# Mutations at the interface of a nanobody and a bacterial DUF2958 protein

The target was a bacterial DUF2958 domain-containing protein, possibly a single domain of it: MKLMTKELEKRFAEVGDQSQSSNPLIIAKFFAPSHSATWYATELDVENSICFGYVTGLAFDEWGTFSITELESLQLPFGLHVERDRFFKEIRFKELIKEQDIDLEHY

The starting binder was a nanobody of 114 residues: QVQLVESGGGLVQVGGSLRLSCVVSGSIDEKQPMGWYRQAPGKRREMVADITANGRAFYAGSVKGRFTISRDNAKKTSYLQMNNVKPEDTGVYYCRLAGILSYWGQGTQVTVSS

This is the structural model for those sequences.
Amino acid sequence: MKLMTKELEKRFAEVGDQSQSSNPLIIAKFFAPSHSATWYATELDVENSICFGYVTGLAFDEWGTFSITELESLQLPFGLHVERDRFFKEIRFKELIKEQDIDLEHY
Amino acid sequence: QVQLVESGGGLVQVGGSLRLSCVVSGSIDEKQPMGWYRQAPGKRREMVADITANGRAFYAGSVKGRFTISRDNAKKTSYLQMNNVKPEDTGVYYCRLAGILSYWGQGTQVTVSS
Repeated sequence: MKLMTKELEKRFAEVGDQSQSSNPLIIAKFFAPSHSATWYATELDVENSICFGYVTGLAFDEWGTFSITELESLQLPFGLHVERDRFFKEIRFKELIKEQDIDLEHY
Repeated sequence: QVQLVESGGGLVQVGGSLRLSCVVSGSIDEKQPMGWYRQAPGKRREMVADITANGRAFYAGSVKGRFTISRDNAKKTSYLQMNNVKPEDTGVYYCRLAGILSYWGQGTQVTVSS
């Protein structure tokens, strides 16, 4: 399933480098329908199809890079795939954390 | 088989510098990001730095301006230059090769002493 759109690529480019921000803007959300895994993207390296962002619902909730190409290739049970949340509204990271009431002992 | 081997850890004085290396052996996708994570006693593992194949770096706020990640794609190696270290930088540093199922090294101890 295609997770990136031309509109999203443009939006990531408009926002640009967020490496200096302590409260980056979350631009996109990807999720595994059959699992708790969620990928929140703040930056995109379009050349390599790599996002930087915050990943929840795996072994750890943590910042890191992840591959859009790998997510698109992931086959989940019952023929499911990682999906883009089409109704996701951009939100600052610290606001996302408050809404989810996530325990971030060391953020 | 992919293996990651960290080196360069040890004892370093507060305000000092240390350089960590991670060599990846085996067949890998050269486009995968590499990174460094750390775990202090009694704390959860945290991201320190990540770097893409074309050299774009990402840092945790606690290390910005003090640590620098770099990589040598030909040598399949990532480096973490730690400058102006603080006691809070003490911990086991793990190398990561990114992916949905990431590869991890066994870790190298960094101890910051006064």

Residues are numbered sequentially along each chain, without an antibody numbering scheme. All structures were computed, as was every verdict on whether a mutation helped, harmed or left binding unchanged.

The site lay largely on the target's strands, where Ile50, Phe52, Trp63 and Thr65 sat near the acidic Glu43, Asp45 and Glu62. The nanobody's CDR2 and framework covered this surface, while CDR1 and CDR3 reached the target's helical Glu70.

## The surface around target Thr65

The first design changed proline 33 to valine in CDR1, and the modelled interaction became weaker. Pro33 had rested against the target's Ile50 and Thr65, and the variant could not be placed reliably. The compact ring may fit here better than a branched side chain, and proline was retained.

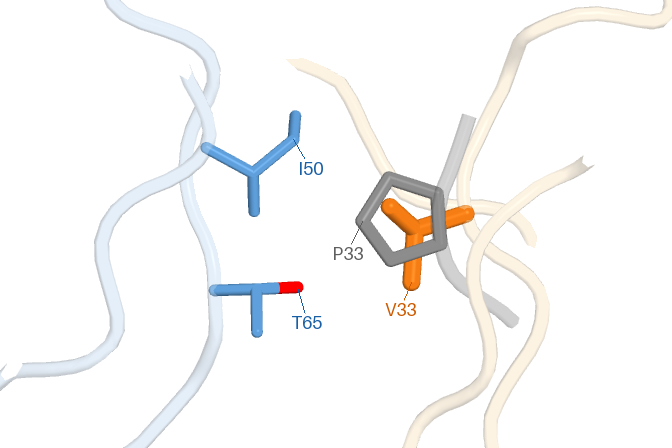
Proline 33 to valine beside target Ile50 and Thr65, with the old side chain gray, the new one orange and target residues blue. Throughout, dashed lines are the polar contacts of just the one model drawn; the text follows the consensus of the predictions, so the two can differ.

Mutating phenylalanine 58 to tryptophan in CDR2 had a positive predicted effect. Like phenylalanine, Trp58 lay against the target's Glu43, Phe52 and Thr65, but it also hydrogen-bonded to Glu43. The indole probably suits this spot by offering both a broad face and an NH donor. The binder's Arg56 lost its salt bridge to target Asp17 and gained a hydrogen bond to the Leu44 backbone. This became the best design so far.

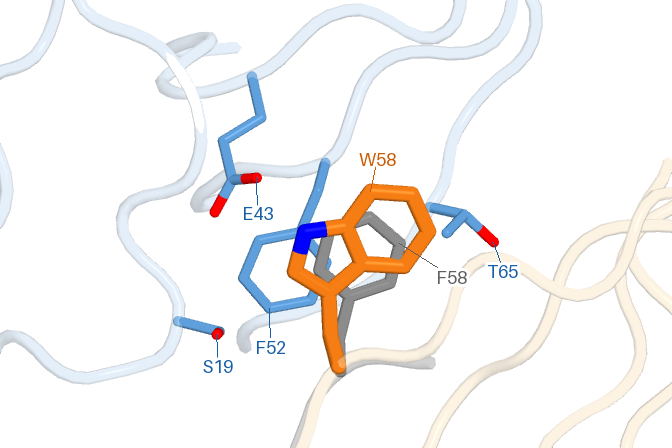
Phenylalanine 58 to tryptophan, with target Glu43, Phe52 and Thr65.

The next design combined glutamine 32 to asparagine, arginine 56 to histidine and tryptophan 58 to phenylalanine, and scored far below the best design so far. Gln32 had hydrogen-bonded to the target's Glu70, while Arg56 and Trp58 both engaged Glu43. No dependable arrangement emerged for the variant, so its contacts could not be compared, and it was dropped.

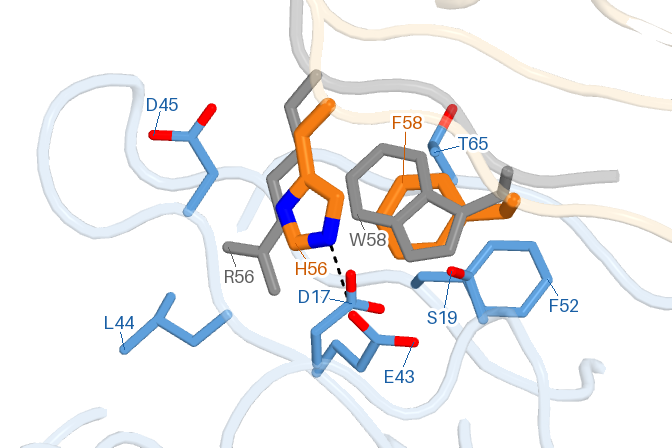
Tryptophan 58 to phenylalanine and arginine 56 to histidine, near target Glu43, Leu44, Asp45 and Phe52.

With glutamate 30 to aspartate, glutamine 32 to asparagine and tryptophan 58 to phenylalanine, the modelled interaction was much weaker. Position 30 had no lasting contact in either form, and Asn32 still bonded to target Glu70. Phe58 kept its packing but lacked the Glu43 hydrogen bond, and Arg56 released the target's Leu44 backbone. These losses plausibly contributed, although the mutations were not separated. None was kept.

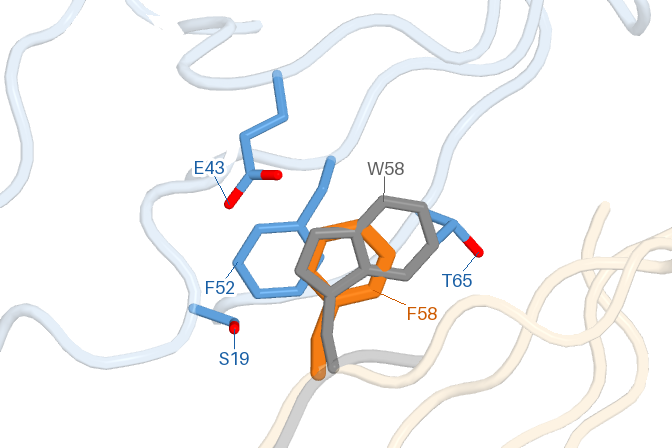
Tryptophan 58 to phenylalanine, with target Glu43, Phe52 and Thr65.

## CDR2 and target residues 43 to 48

Changing asparagine 54 to threonine strengthened the modelled interaction. Asn54 had hydrogen-bonded to the target's Asp45 and Glu47, whereas Thr54 bonded to Asn48. A short hydroxyl-bearing side chain may meet this neutral partner with better geometry, though the contacts alone did not explain the advantage. Thr54 joined Trp58 in the best design so far.

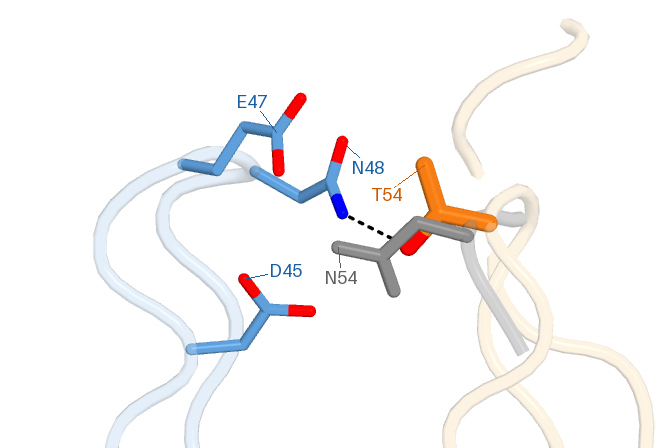
Asparagine 54 to threonine, with target Asp45, Glu47 and Asn48.

A design with threonine 54 to isoleucine scored below the best design so far. The Asn48 hydrogen bond disappeared, and Ile54 only grazed the target's Asp45, Glu47 and Asn48. New packing between binder Lys64 and target Gln20 did not compensate. Both side chains are beta-branched, which suggests that the hydroxyl mattered in this polar setting. Threonine stayed.

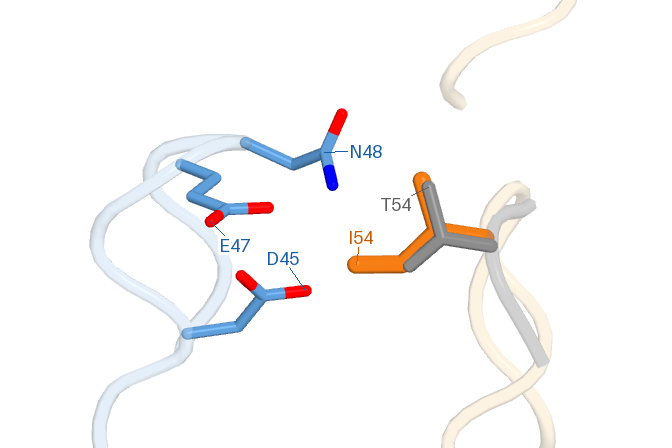
Threonine 54 to isoleucine, with target Asp45, Glu47 and Asn48.

For arginine 56 to asparagine, the predicted effect was negative. Arg56 had formed a salt bridge with target Glu43, while the shorter, neutral Asn56 hardly reached Asp45. The mutation was discarded.

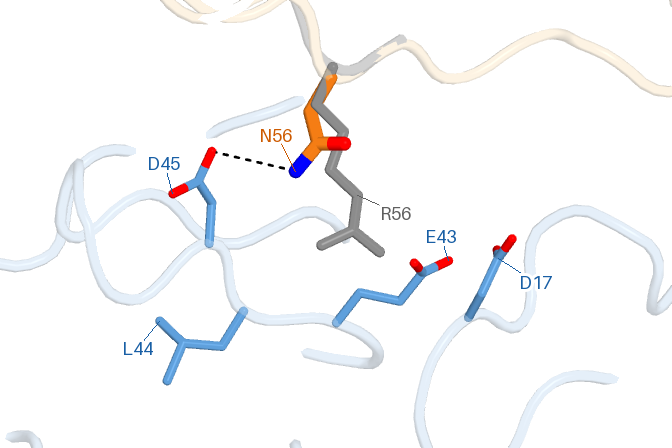
Arginine 56 to asparagine, near target Glu43, Leu44 and Asp45.

The modelled interaction also weakened with arginine 56 to proline. The Glu43 salt bridge again gave way to marginal contact with target Asp45. Since such different replacements behaved alike, the likely cause was the loss of a long, positive side chain facing an acidic strand. Arginine was retained.

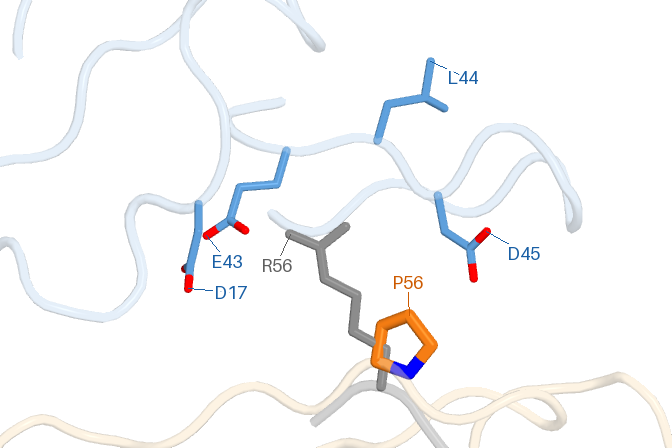
Arginine 56 to proline, near target Glu43, Leu44 and Asp45.

## The target strands and their borders

Proline 33 to arginine, aspartate 50 to asparagine and arginine 96 to tyrosine together had a strongly negative predicted effect. All three original residues had met the target's Thr65: Pro33 by packing, Asp50 in CDR2 through hydrogen bonds to its backbone and side chain, and Arg96 in CDR3 through a backbone hydrogen bond. The variant's placement was too uncertain to interpret. Crowding by Arg33 was possible, but no single mutation could be blamed, and the set was abandoned.

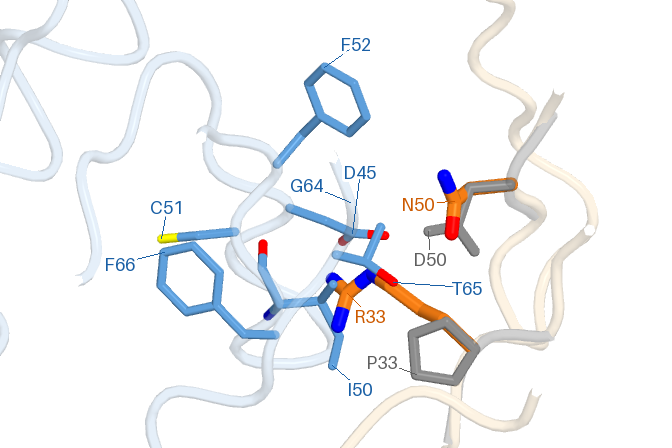
Proline 33 to arginine and aspartate 50 to asparagine, laid onto the earlier design's pose near target Ile50, Gly64 and Thr65.

The design carrying arginine 56 to histidine, tryptophan 58 to phenylalanine and serine 102 to glycine scored far below the best design so far and was set aside. His56 touched and hydrogen-bonded to target Asp45, but neither it nor Phe58 bonded to Glu43. Position 102 in CDR3 remained without steady contact. Binder Thr52 gained packing on target Ile50, while Asp50 lost its bond to the Thr65 side chain and Arg96 its bond to that residue's backbone. The Asp45 contact apparently could not offset these combined changes.

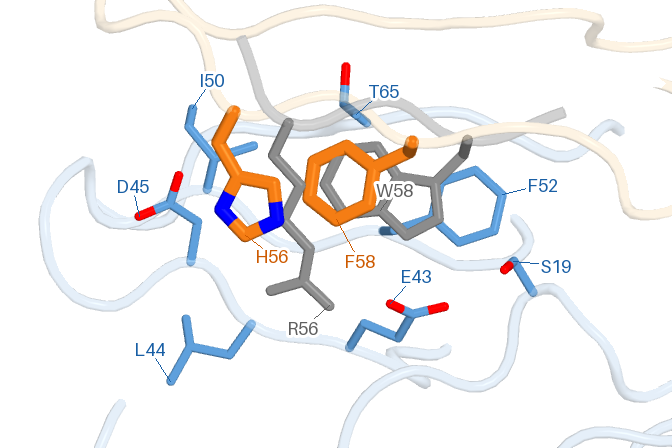
Tryptophan 58 to phenylalanine and arginine 56 to histidine, with target Glu43, Asp45, Phe52 and Thr65.

Combining aspartate 50 to asparagine, alanine 53 to proline and glycine 99 to lysine made the modelled interaction stronger. Asn50 preserved the hydrogen bonds to target Thr65 and added packing against Gly64. Pro53 settled against the target's Asn48 and Ile50, where alanine had made no steady contact. Lys99, like glycine, merely brushed Glu70. The binder's Thr52, Thr54 and Arg56 also gained packing on target Ile50, Glu47 and Asp45, respectively. A closer-fitting CDR2 with less negative charge could account for the gain. All three mutations entered the best design so far.

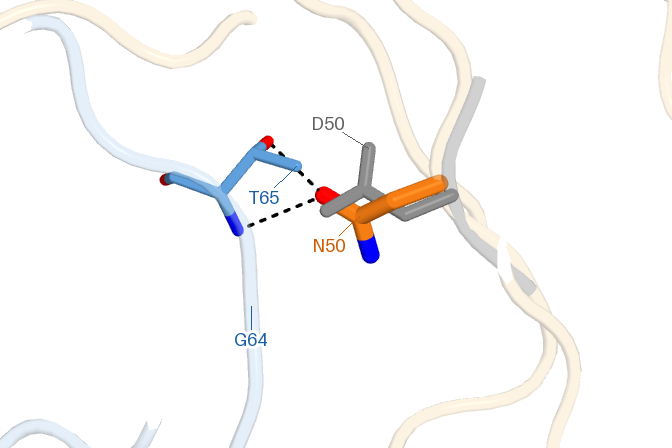
Aspartate 50 to asparagine, with target Gly64 and Thr65.

## The CDR loops around the site

Isoleucine 28 to threonine left the modelled interaction essentially unchanged. Neither side chain at this CDR1 position made sustained contact with the target, and isoleucine was kept.

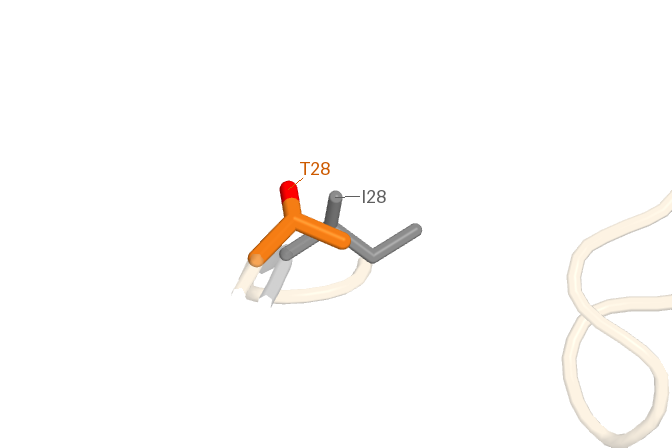
Isoleucine 28 to threonine, with no target residue near enough to be drawn.

A design changing lysine 99 to glycine scored level with the best design so far. Both residues only skimmed target Glu70. Lys99 was kept, but the earlier gain evidently came from position 50, position 53 or both.

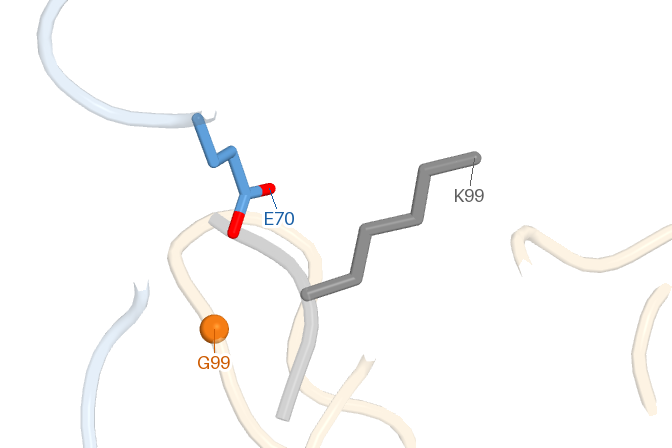
Lysine 99 to glycine, beside target Glu70.

The predicted effect of proline 33 to alanine, alanine 57 to threonine and lysine 99 to glycine was neutral. Ala33 still touched target Thr65 but left Ile50, and positions 57 and 99 remained peripheral. Asn50 lost its Gly64 packing and its bond to the Thr65 backbone, while binder Thr52 and Arg96 gained hydrogen bonds to target Asp45 and the Thr65 side chain, respectively. These shifts may have cancelled out. The design was not adopted, but it suggested that position 33 could accept a small residue.

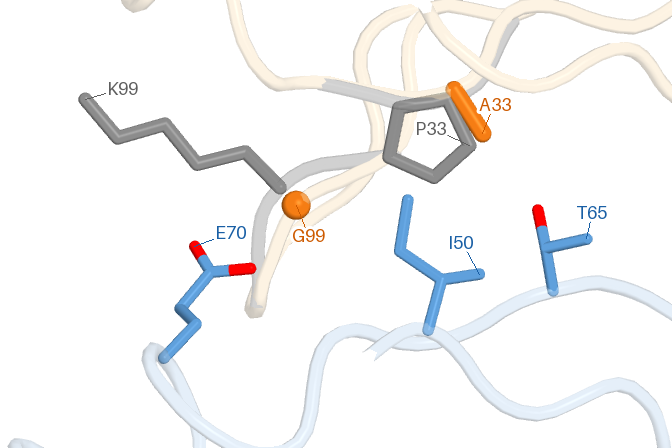
Proline 33 to alanine and lysine 99 to glycine, with target Ile50, Thr65 and Glu70.

Glutamate 30 to aspartate, asparagine 50 to aspartate and threonine 54 to asparagine together weakened the modelled interaction greatly. Position 30 still had no steady partner. Asp50 held target Thr65 but lost Gly64, and Asn54 exchanged the Asn48 bond and Glu47 packing for hydrogen bonds to Asp45 and Glu47. Position 54 probably contributed, given its earlier test alone, and the restored negative charge at position 50 may have added to the cost. The design was discarded.

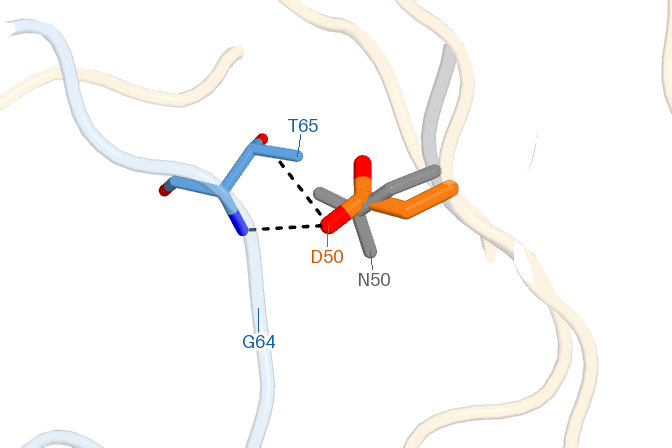
Asparagine 50 to aspartate, with target Gly64 and Thr65.

Leucine 101 to arginine in CDR3 made no appreciable difference to the predicted interaction and was not carried forward. Neither residue engaged the target steadily, and binder Arg96 lost its bond to the Thr65 backbone at no evident cost.

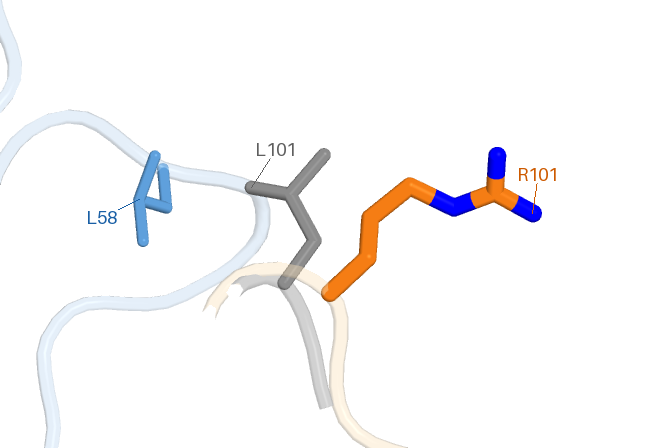
Leucine 101 to arginine, near target Leu58.

## What the predictions favor

The best design overall carried Asn50, Pro53, Thr54, Trp58 and Lys99. It scored far above the starting nanobody, and its interface was predicted with confidence.

Its sequence was: QVQLVESGGGLVQVGGSLRLSCVVSGSIDEKQPMGWYRQAPGKRREMVANITPTGRAWYAGSVKGRFTISRDNAKKTSYLQMNNVKPEDTGVYYCRLAKILSYWGQGTQVTVSS

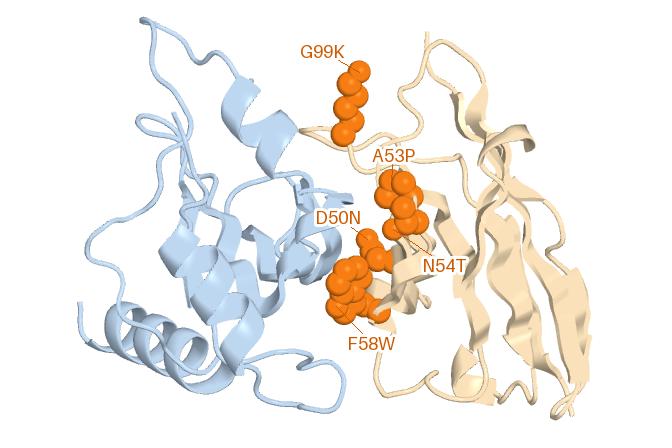
The whole final complex, with the target pale blue, the binder pale orange and side chains that differ from the start as orange spheres.

The predictions favored a CDR2 matched to the target's acidic edge: an aromatic hydrogen-bond donor, Trp58, over Glu43, Phe52 and Thr65; a long cation, Arg56, paired with Glu43; and a small hydroxyl residue, Thr54, beside Asn48. They also favored the combination of neutral, polar Asn50 at Thr65 and compact Pro53 against Asn48 and Ile50, whose separate contributions were unresolved.

The binder's Tyr37, Arg45 and Met47 supported the interface along target residues 60 to 63, and Ile100 met Glu70 and Leu74, although these positions were never varied. Positions 28, 99 and 101 tolerated the changes tried. The computed results argued against replacing Pro33 with a branched or bulky residue, placing a hydrophobic side chain at position 54, or giving up the bonds to Glu43 from positions 56 and 58.